# A nanobody against a YCII-related domain-containing protein

The surface covered by this nanobody lay on a YCII-related domain-containing protein from Actinomycetes. It comprised a proline-rich stretch near the N terminus, the helix that followed it, and a loop near the C terminus, with a lysine from another loop at the edge.

Target sequence: MSQYLLSIYQPDGPVPDAEILKPIMRELGTLNEEMKAAGAWVFAAGLYPADTATVLRPQGDDVLITDGPFTEGKEHLGGFTVVDVDDLDAALGWARRLAKIVTLPVEVRPFQH

Starting nanobody (VHH) sequence: EVQLVESGGRLVRTGGSLRLSCAASGFTSSIFVMGWFRQAPGKEREVVAAIFWDNSHTWHADFVKGRFTISRDNAKNTVYLQMNSLKPEDTAVYYCAAKKKSPYFFEGDVDYWGQGTQVTVSS

Computed backbone of the complex, before any changes:
């Protein structure tokens, strides 16, 4: 069994309201219950928009603090799911379903173990 | 398929107003969000405004807030962008865009694009 981080990347731009997101959140809930039933689900969370981030950068003996996201790109981490599965192929199976539900890019990255 | 036809782009003076129209035709029942992007010379295409089809919720980019208003006419399958208090930096090609089956509206994941309409704002 190995753990994988499934990261959902969200673009800058129009912010859908809760009513518009409700069907997606319902399908996500169903997927999470299926992951739990299969023993694959570890943790999942959505994140507030990237402009709520704070970045701390070491600079000599000091730490520089800036508002905003780490990258200057137009896509930022919006949420994630941690899965505990047999291998990468199993993680990609869950990630494919996740990507179809959220209609956003999903990055799969193995944990160091 | 869905086709989008923009109209209304022209030359206007600083401080002027202009209304862009985007008529949608074809199989439009699957559209989830429509909106406007713009691309100024030498710049990346950027989202300007969007309207969500089910409940007419609107969104506007900060750089146009208070000046531009998106609206729609369901009977005509047409989306409008009212542009007021125009500035030279608003000069761009304006593209109508539509997304089906997803609320996320960004350049890399648009299903349908119009051909664009030129807006030029003179000093």
């Amino acid at each position: 069994m190995s753990q994988y981080l499934l990261s959902i990347y969200q673009p800058d731009g129009p912010v859908p309201d809760a009513e518009i997101l409700k069907p997606i959140m319902r399908e996500l809930g169903t997927l999470n219950e299926e992951m739990k039933a299969a023993g694959a689900w570890v943790f999942a969370a959505g994140l507030y928009p990237a402009d709520t981030a704070t970045v701390l950068r070491p600079q000599g003996d000091d730490v520089l603090i800036t508002d905003g996201p780490f990258t200057e790109g137009k896509e930022h981490l919006g949420g994630f799911t941690v899965v505990d599965v047999d291998d990468l192929d199993a993680a990609l199976g869950w990630a494919r379903r996740l990507a179809k539900i959220v209609t956003l890019p999903v990055e799969v990255r193995p944990f160091q173990h | 398929e869905v086709q989008l036809v923009e109209s209304g782009g022209r030359l206007v003076r600083t401080g002027g107003s202009l209304r862009l129209s985007c008529a949608a035709s074809g199989f439009t029942s699957s559209i989830f969000v429509m909106g406007w992007f713009r691309q100024a010379p030498g710049k990346e295409r950027e989202v300007v405004a969007a309207i969500f089809w089910d409940n007419s919720h609107t969104w506007h980019a900060d750089f146009v807030k208070g000046r531009f208003t998106i609206s729609r006419d369901n009977a005509k399958n047409t989306v409008y962008l009212q542009m007021n208090s125009l500035k030279p930096e608003d000069t761009a090609v304006y593209y109508c865009a539509a997304k089906k089956k997803s609320p996320y509206f960004f350049e890399g994941d648009v299903d349908y694009w119009g051909q664009g309409t030129q807006v030029t704002v003179s000093s």

Residues are numbered sequentially along each chain, not by an antibody scheme. All structures and outcomes were computed, and none was measured in an assay. Each design was made from the template, the best design up to that point, and replaced it only by ranking higher.

## CDR2 and CDR3 around target Pro14 and Pro16

The first design made the substitution Y104L in CDR3, where binder Tyr104 had rested against target Pro16 and Leu104. The predicted call was weaker binding relative to the template. The variant could not be placed reliably on the target, so its contacts were unknown. Leucine may have lacked the reach and flat face needed to bridge those two residues.

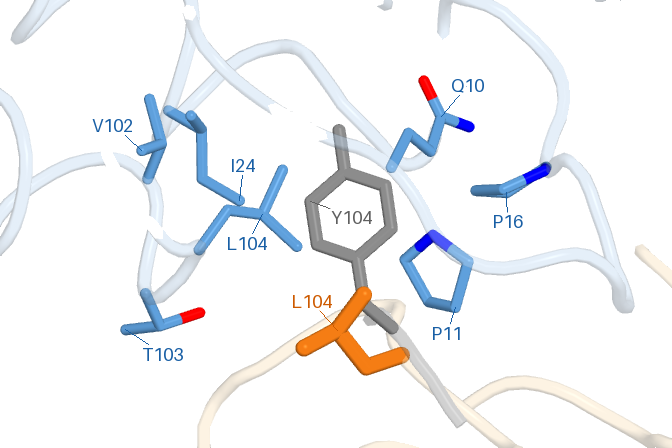
Y104L is shown near target Pro16, Ile24 and Leu104, with the old side chain gray, the new one orange and target residues blue. Here and below, any dashes link polar atoms that lie close in one sampled model; the discussion ignores those that don't recur across predictions.

F52W changed a CDR2 phenylalanine that lay against target Pro16 and Ile20. With F52W, predicted binding improved, and this design became the template. Trp52 kept both contacts and also reached target Pro14 and Val15. Proline rings pack well against aromatic faces, and the broader indole probably covered more of this nonpolar stretch.

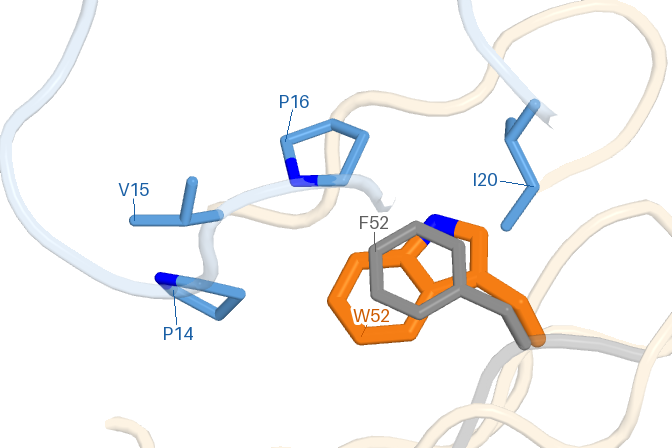
F52W is shown with target Pro14, Val15, Pro16 and Ile20.

F105L replaced the CDR3 ring that sat on target Pro14. Given this substitution, the binder was expected to bind better, and Leu105 was carried forward. The leucine only grazed Pro14, so the contacts did not explain the gain.

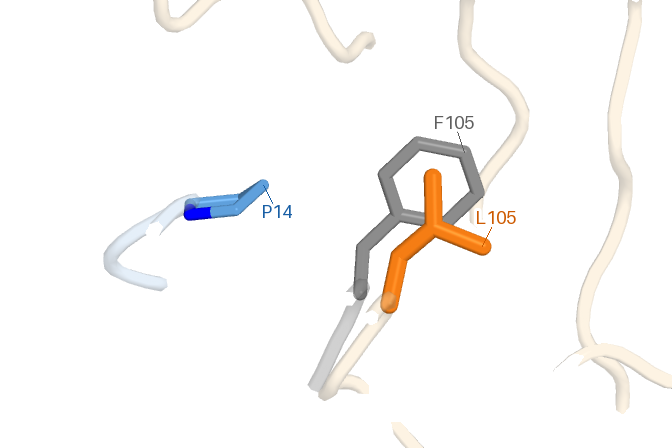
F105L is shown beside target Pro14.

S102M altered a CDR3 serine that lay against target Thr103 and hydrogen-bonded to it. The computed result was much weaker binding than the template's. No dependable binding mode emerged. Methionine lacks a hydroxyl and is much longer, so lost hydrogen bonding and crowding were both plausible causes.

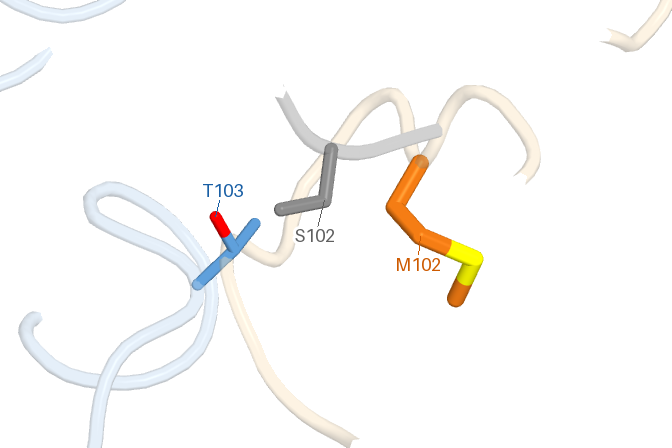
S102M is laid onto the earlier design's pose beside target Thr103.

W52F put phenylalanine back where binder Trp52 had spanned target Pro14, Val15, Pro16 and Ile20. With W52F, modelled binding fell sharply. The binder's placement became uncertain, suggesting that the indole's wider coverage mattered greatly in a template that now carried Leu105.

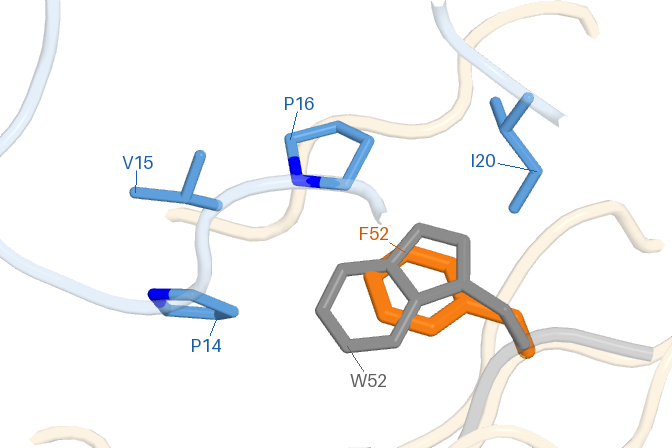
W52F is shown with target Pro14, Val15, Pro16 and Ile20.

W59V exchanged another CDR2 tryptophan, which lay along target Gly13, Pro14 and Val15. A binder given W59V was predicted to bind far worse. Val59 reached only Pro14. Glycine leaves the target backbone open to a flat ring, and a short, branched side chain probably could not cover that surface.

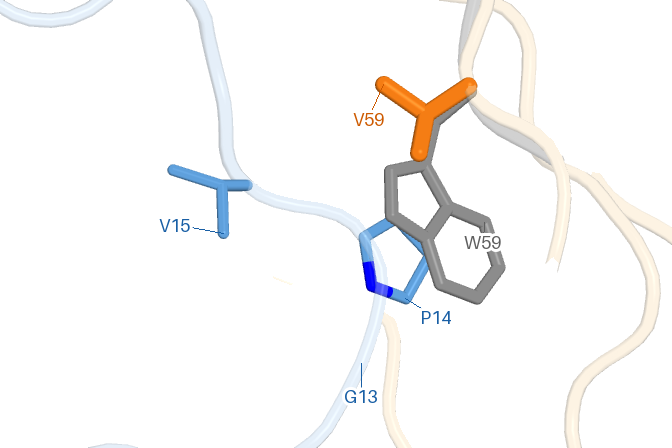
W59V is shown with target Gly13, Pro14 and Val15.

## The target helix and its neighbouring loops

N55D+S102Y changed both binder loops. In CDR2, Asn55 had hydrogen-bonded to target Asp17 and touched Ile20, while Ser102 in CDR3 had bonded to target Thr103. The prediction was a large loss relative to the template, with no trustworthy arrangement of the complex. Charge repulsion at Asp17 or crowding at Thr103 could have been responsible, but this design did not separate them.

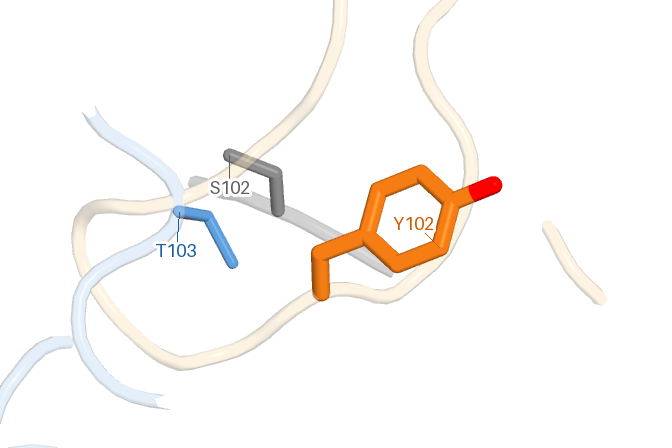
S102Y is laid onto the earlier design's pose beside target Thr103.

Y104F removed the hydroxyl from the CDR3 ring that met target Pro16 and Leu104. With Y104F, computed binding held about steady, and the template kept Tyr104. Phe104 retained both contacts and added target Leu21 in the helix. Taken with Y104L, this suggested that the ring mattered more than its hydroxyl.

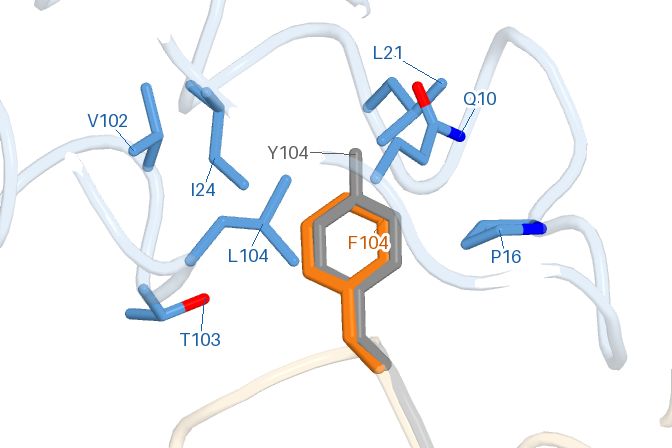
Y104F is shown among target residues including Pro16, Leu21, Ile24 and Leu104.

W52F+N55D altered two CDR2 residues: Trp52, which covered target Pro14 through Pro16 and Ile20, and Asn55, which bonded to target Asp17 and also met Ile20. Given this pair, the binder was expected to bind far worse. Phe52 held only Pro16 and Ile20, while Asp55 lost the hydrogen bond and scarcely reached Ile20. W52F alone had already produced a large drop in this template, so the cost of N55D remained unclear.

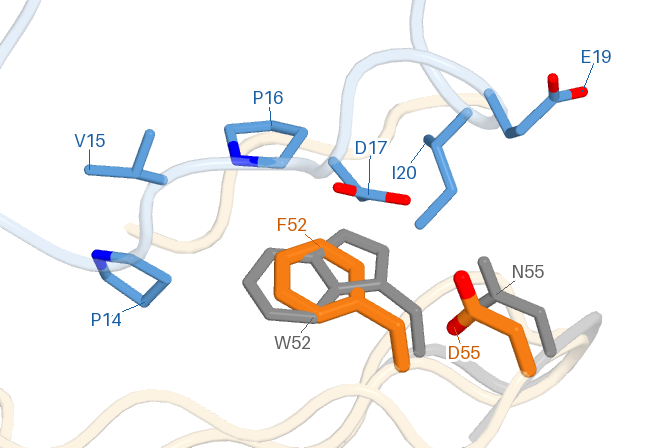
W52F+N55D is shown with target Pro14 through Asp17, Glu19 and Ile20.

## The CDR3 side, from target Pro11 to Thr103

D54S+F106A replaced CDR2 Asp54, which only brushed target Ile20, and CDR3 Phe106, which rested on target Pro11. The predicted call was improved binding, and both substitutions entered the template. Ser54 still just brushed Ile20 and Ala106 still met Pro11, so the contacts offered no clear explanation. Removing a negative charge near target Asp17 and Glu19 might have helped, as might a smaller side chain at Pro11, but neither substitution was tested alone.

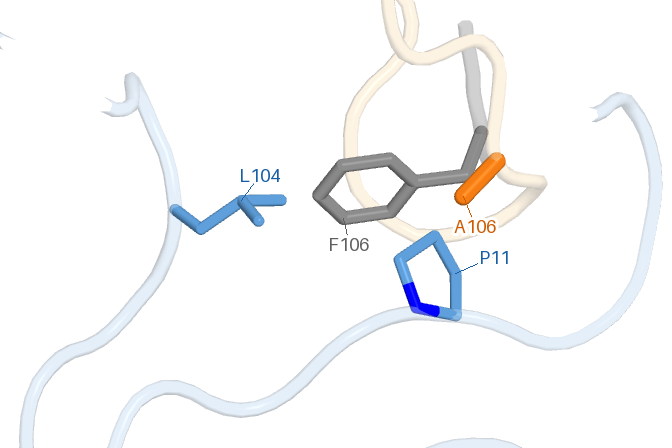
F106A is shown with target Pro11 and Leu104.

S102D+P103M changed adjacent CDR3 residues. Binder Ser102 had bonded to target Thr103, and binder Pro103 had nestled against target Pro16 and Ile24. With both substitutions, predicted binding weakened greatly, and the complex had no reliable geometry. The new charge may have been poorly accommodated, or the loop may have lost the rigidity that proline provides.

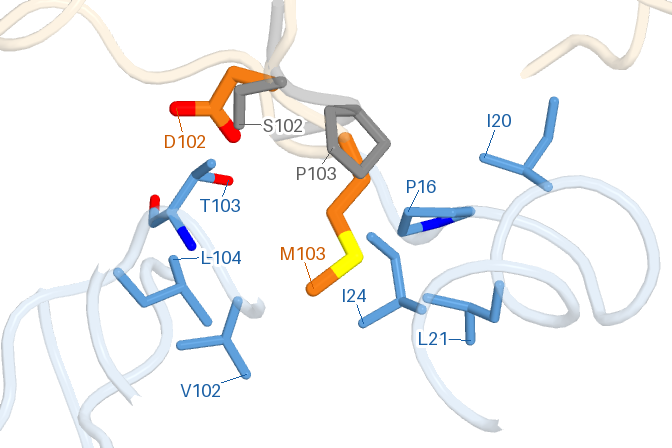
S102D+P103M is shown with target residues including Pro16, Ile20, Ile24 and Thr103.

K101N replaced a CDR3 lysine in marginal contact with target Thr103. Given K101N, the binder was expected to bind about as well as before, so the template retained Lys101. Asn101 was just as peripheral, which suggested that neither the lysine's length nor its charge contributed much.

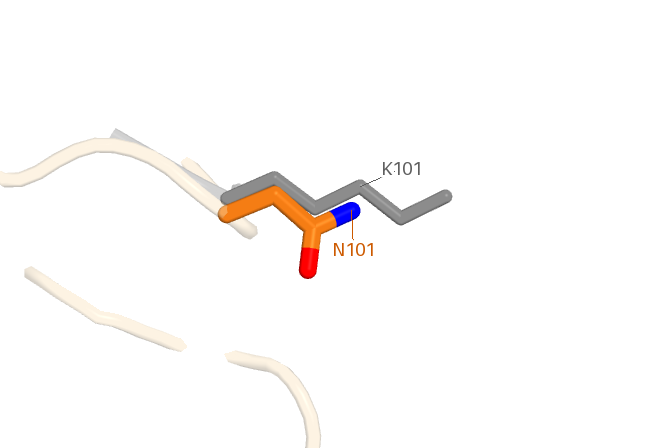
K101N is shown with no target residue close enough to be drawn.

## The target stretch from Gly13 to Ile24

W59G removed the CDR2 side chain that, in this template, covered target Gly13 and Pro14. The modelled result was far weaker binding than the template's. Gly59 hardly reached Pro14. Elsewhere, binder Glu44 gained packing against target Lys74, binder Arg45 formed a backbone hydrogen bond with that lysine, and binder Asp62 came near the like-charged target Asp51. As with W59V, loss of the broad ring was the likely cause, and the new framework contacts apparently did not make up for it.

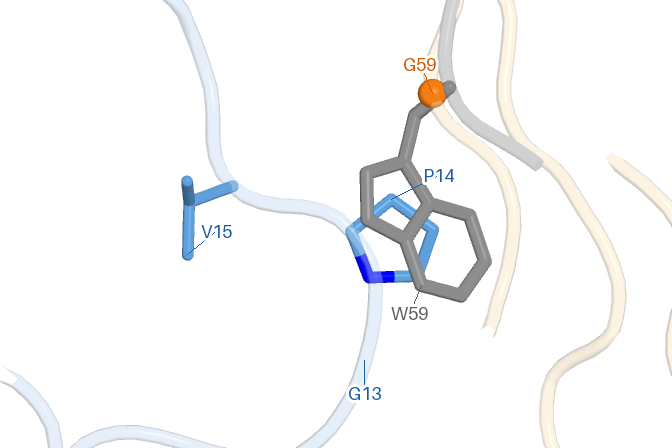
W59G is shown with target Gly13, Pro14 and Val15.

W52F+N55D was tried again, now alongside Ser54 and Ala106. Binder Trp52 had covered target Pro14 through Pro16 and Ile20, while binder Asn55 had touched Ile20 and bonded to both Asp17 and Glu19 of the target. With this pair, computed binding weakened. Phe52 kept Val15, Pro16 and Ile20 but lost Pro14. Asp55 stayed against Ile20 but gave up the hydrogen bonds and sat close to the negative Asp17, while binder Tyr104 picked up target Pro11. Reduced coverage and charge repulsion may both have contributed.

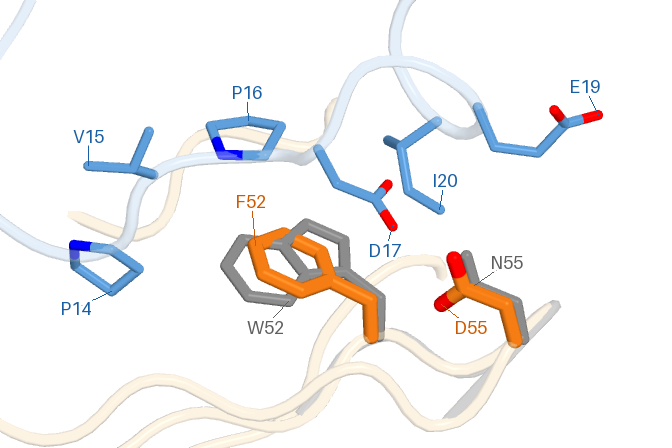
W52F+N55D is shown beside target Pro14, Val15, Pro16, Asp17, Glu19 and Ile20.

S102R+P103G replaced the CDR3 serine bonded to target Thr103 and the proline lying against target Pro16 and Ile24. A binder given both was predicted to bind far worse, and it could not be positioned with confidence. Arginine may have been too bulky for the serine's place, while glycine would remove a packing surface and loosen the loop. Their separate effects were unknown.

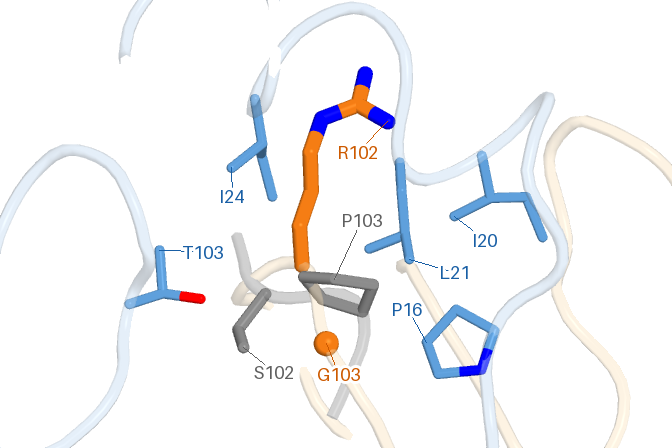
S102R+P103G is laid onto the earlier design's pose with target Pro16, Ile20, Leu21, Ile24 and Thr103.

W52M put a flexible chain in place of the CDR2 indole that spanned target Pro14, Val15, Pro16 and Ile20. The prediction was a steep loss of binding relative to the template. Met52 only skimmed Pro14 and Pro16. Binder Asn55 also lost its packing against target Ile20, although binder Tyr104 gained target Pro11. Nonpolar character alone seemed insufficient at position 52 without a wide, rigid face.

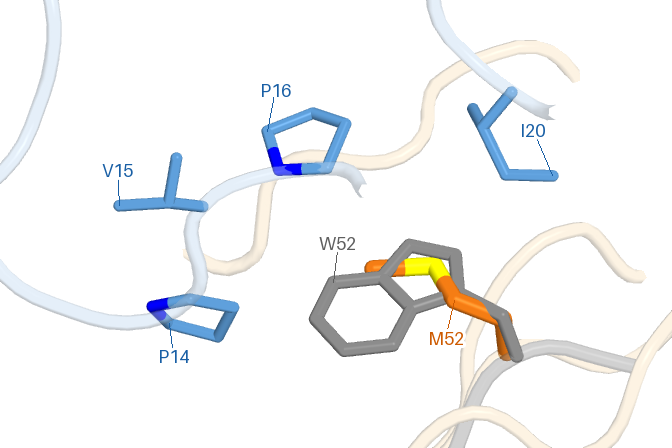
W52M is shown with target Pro14, Val15, Pro16 and Ile20.

## The interface as a whole

The highest-ranked design in the series carried F52W+D54S+F105L+F106A. It was predicted to bind far better than the starting nanobody, and its interface was modelled with moderate confidence.

Final sequence: EVQLVESGGRLVRTGGSLRLSCAASGFTSSIFVMGWFRQAPGKEREVVAAIWWSNSHTWHADFVKGRFTISRDNAKNTVYLQMNSLKPEDTAVYYCAAKKKSPYLAEGDVDYWGQGTQVTVSS

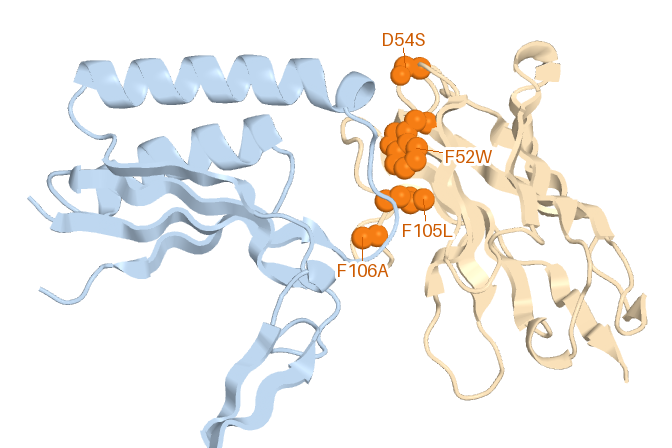
The whole final complex is shown with the target pale blue, the binder pale orange and the side chains that differ from the start as orange spheres.

The predictions favored broad aromatic faces over the target's proline-rich stretch. Tryptophan ranked best at binder position 52, covering target Pro14 through Pro16 and Ile20, and at position 59, covering target Gly13 and Pro14. Binder position 104 accepted tyrosine or phenylalanine against target Pro16 and Leu104. Smaller residues were favored at 105 and, as a pair, at 54 and 106, while 101 tolerated asparagine.

The predictions also favored keeping neutral, hydrogen-bonding Asn55 beside target Asp17 and Glu19, small, polar Ser102 against target Thr103, and binder Pro103 against target Pro16 and Ile24, although positions 55 and 103 were changed only in combination. Binder Phe32 on target Ile20, binder Val47 and Ala50 on target Pro14, and the salt bridge from binder Glu44 to target Lys74 went untested. On this computed evidence, the changes to avoid were smaller side chains at 52 or 59, leucine at 104, bulk at 102 and, less certainly, charge at 102, an acid at 55 or loss of the proline at 103.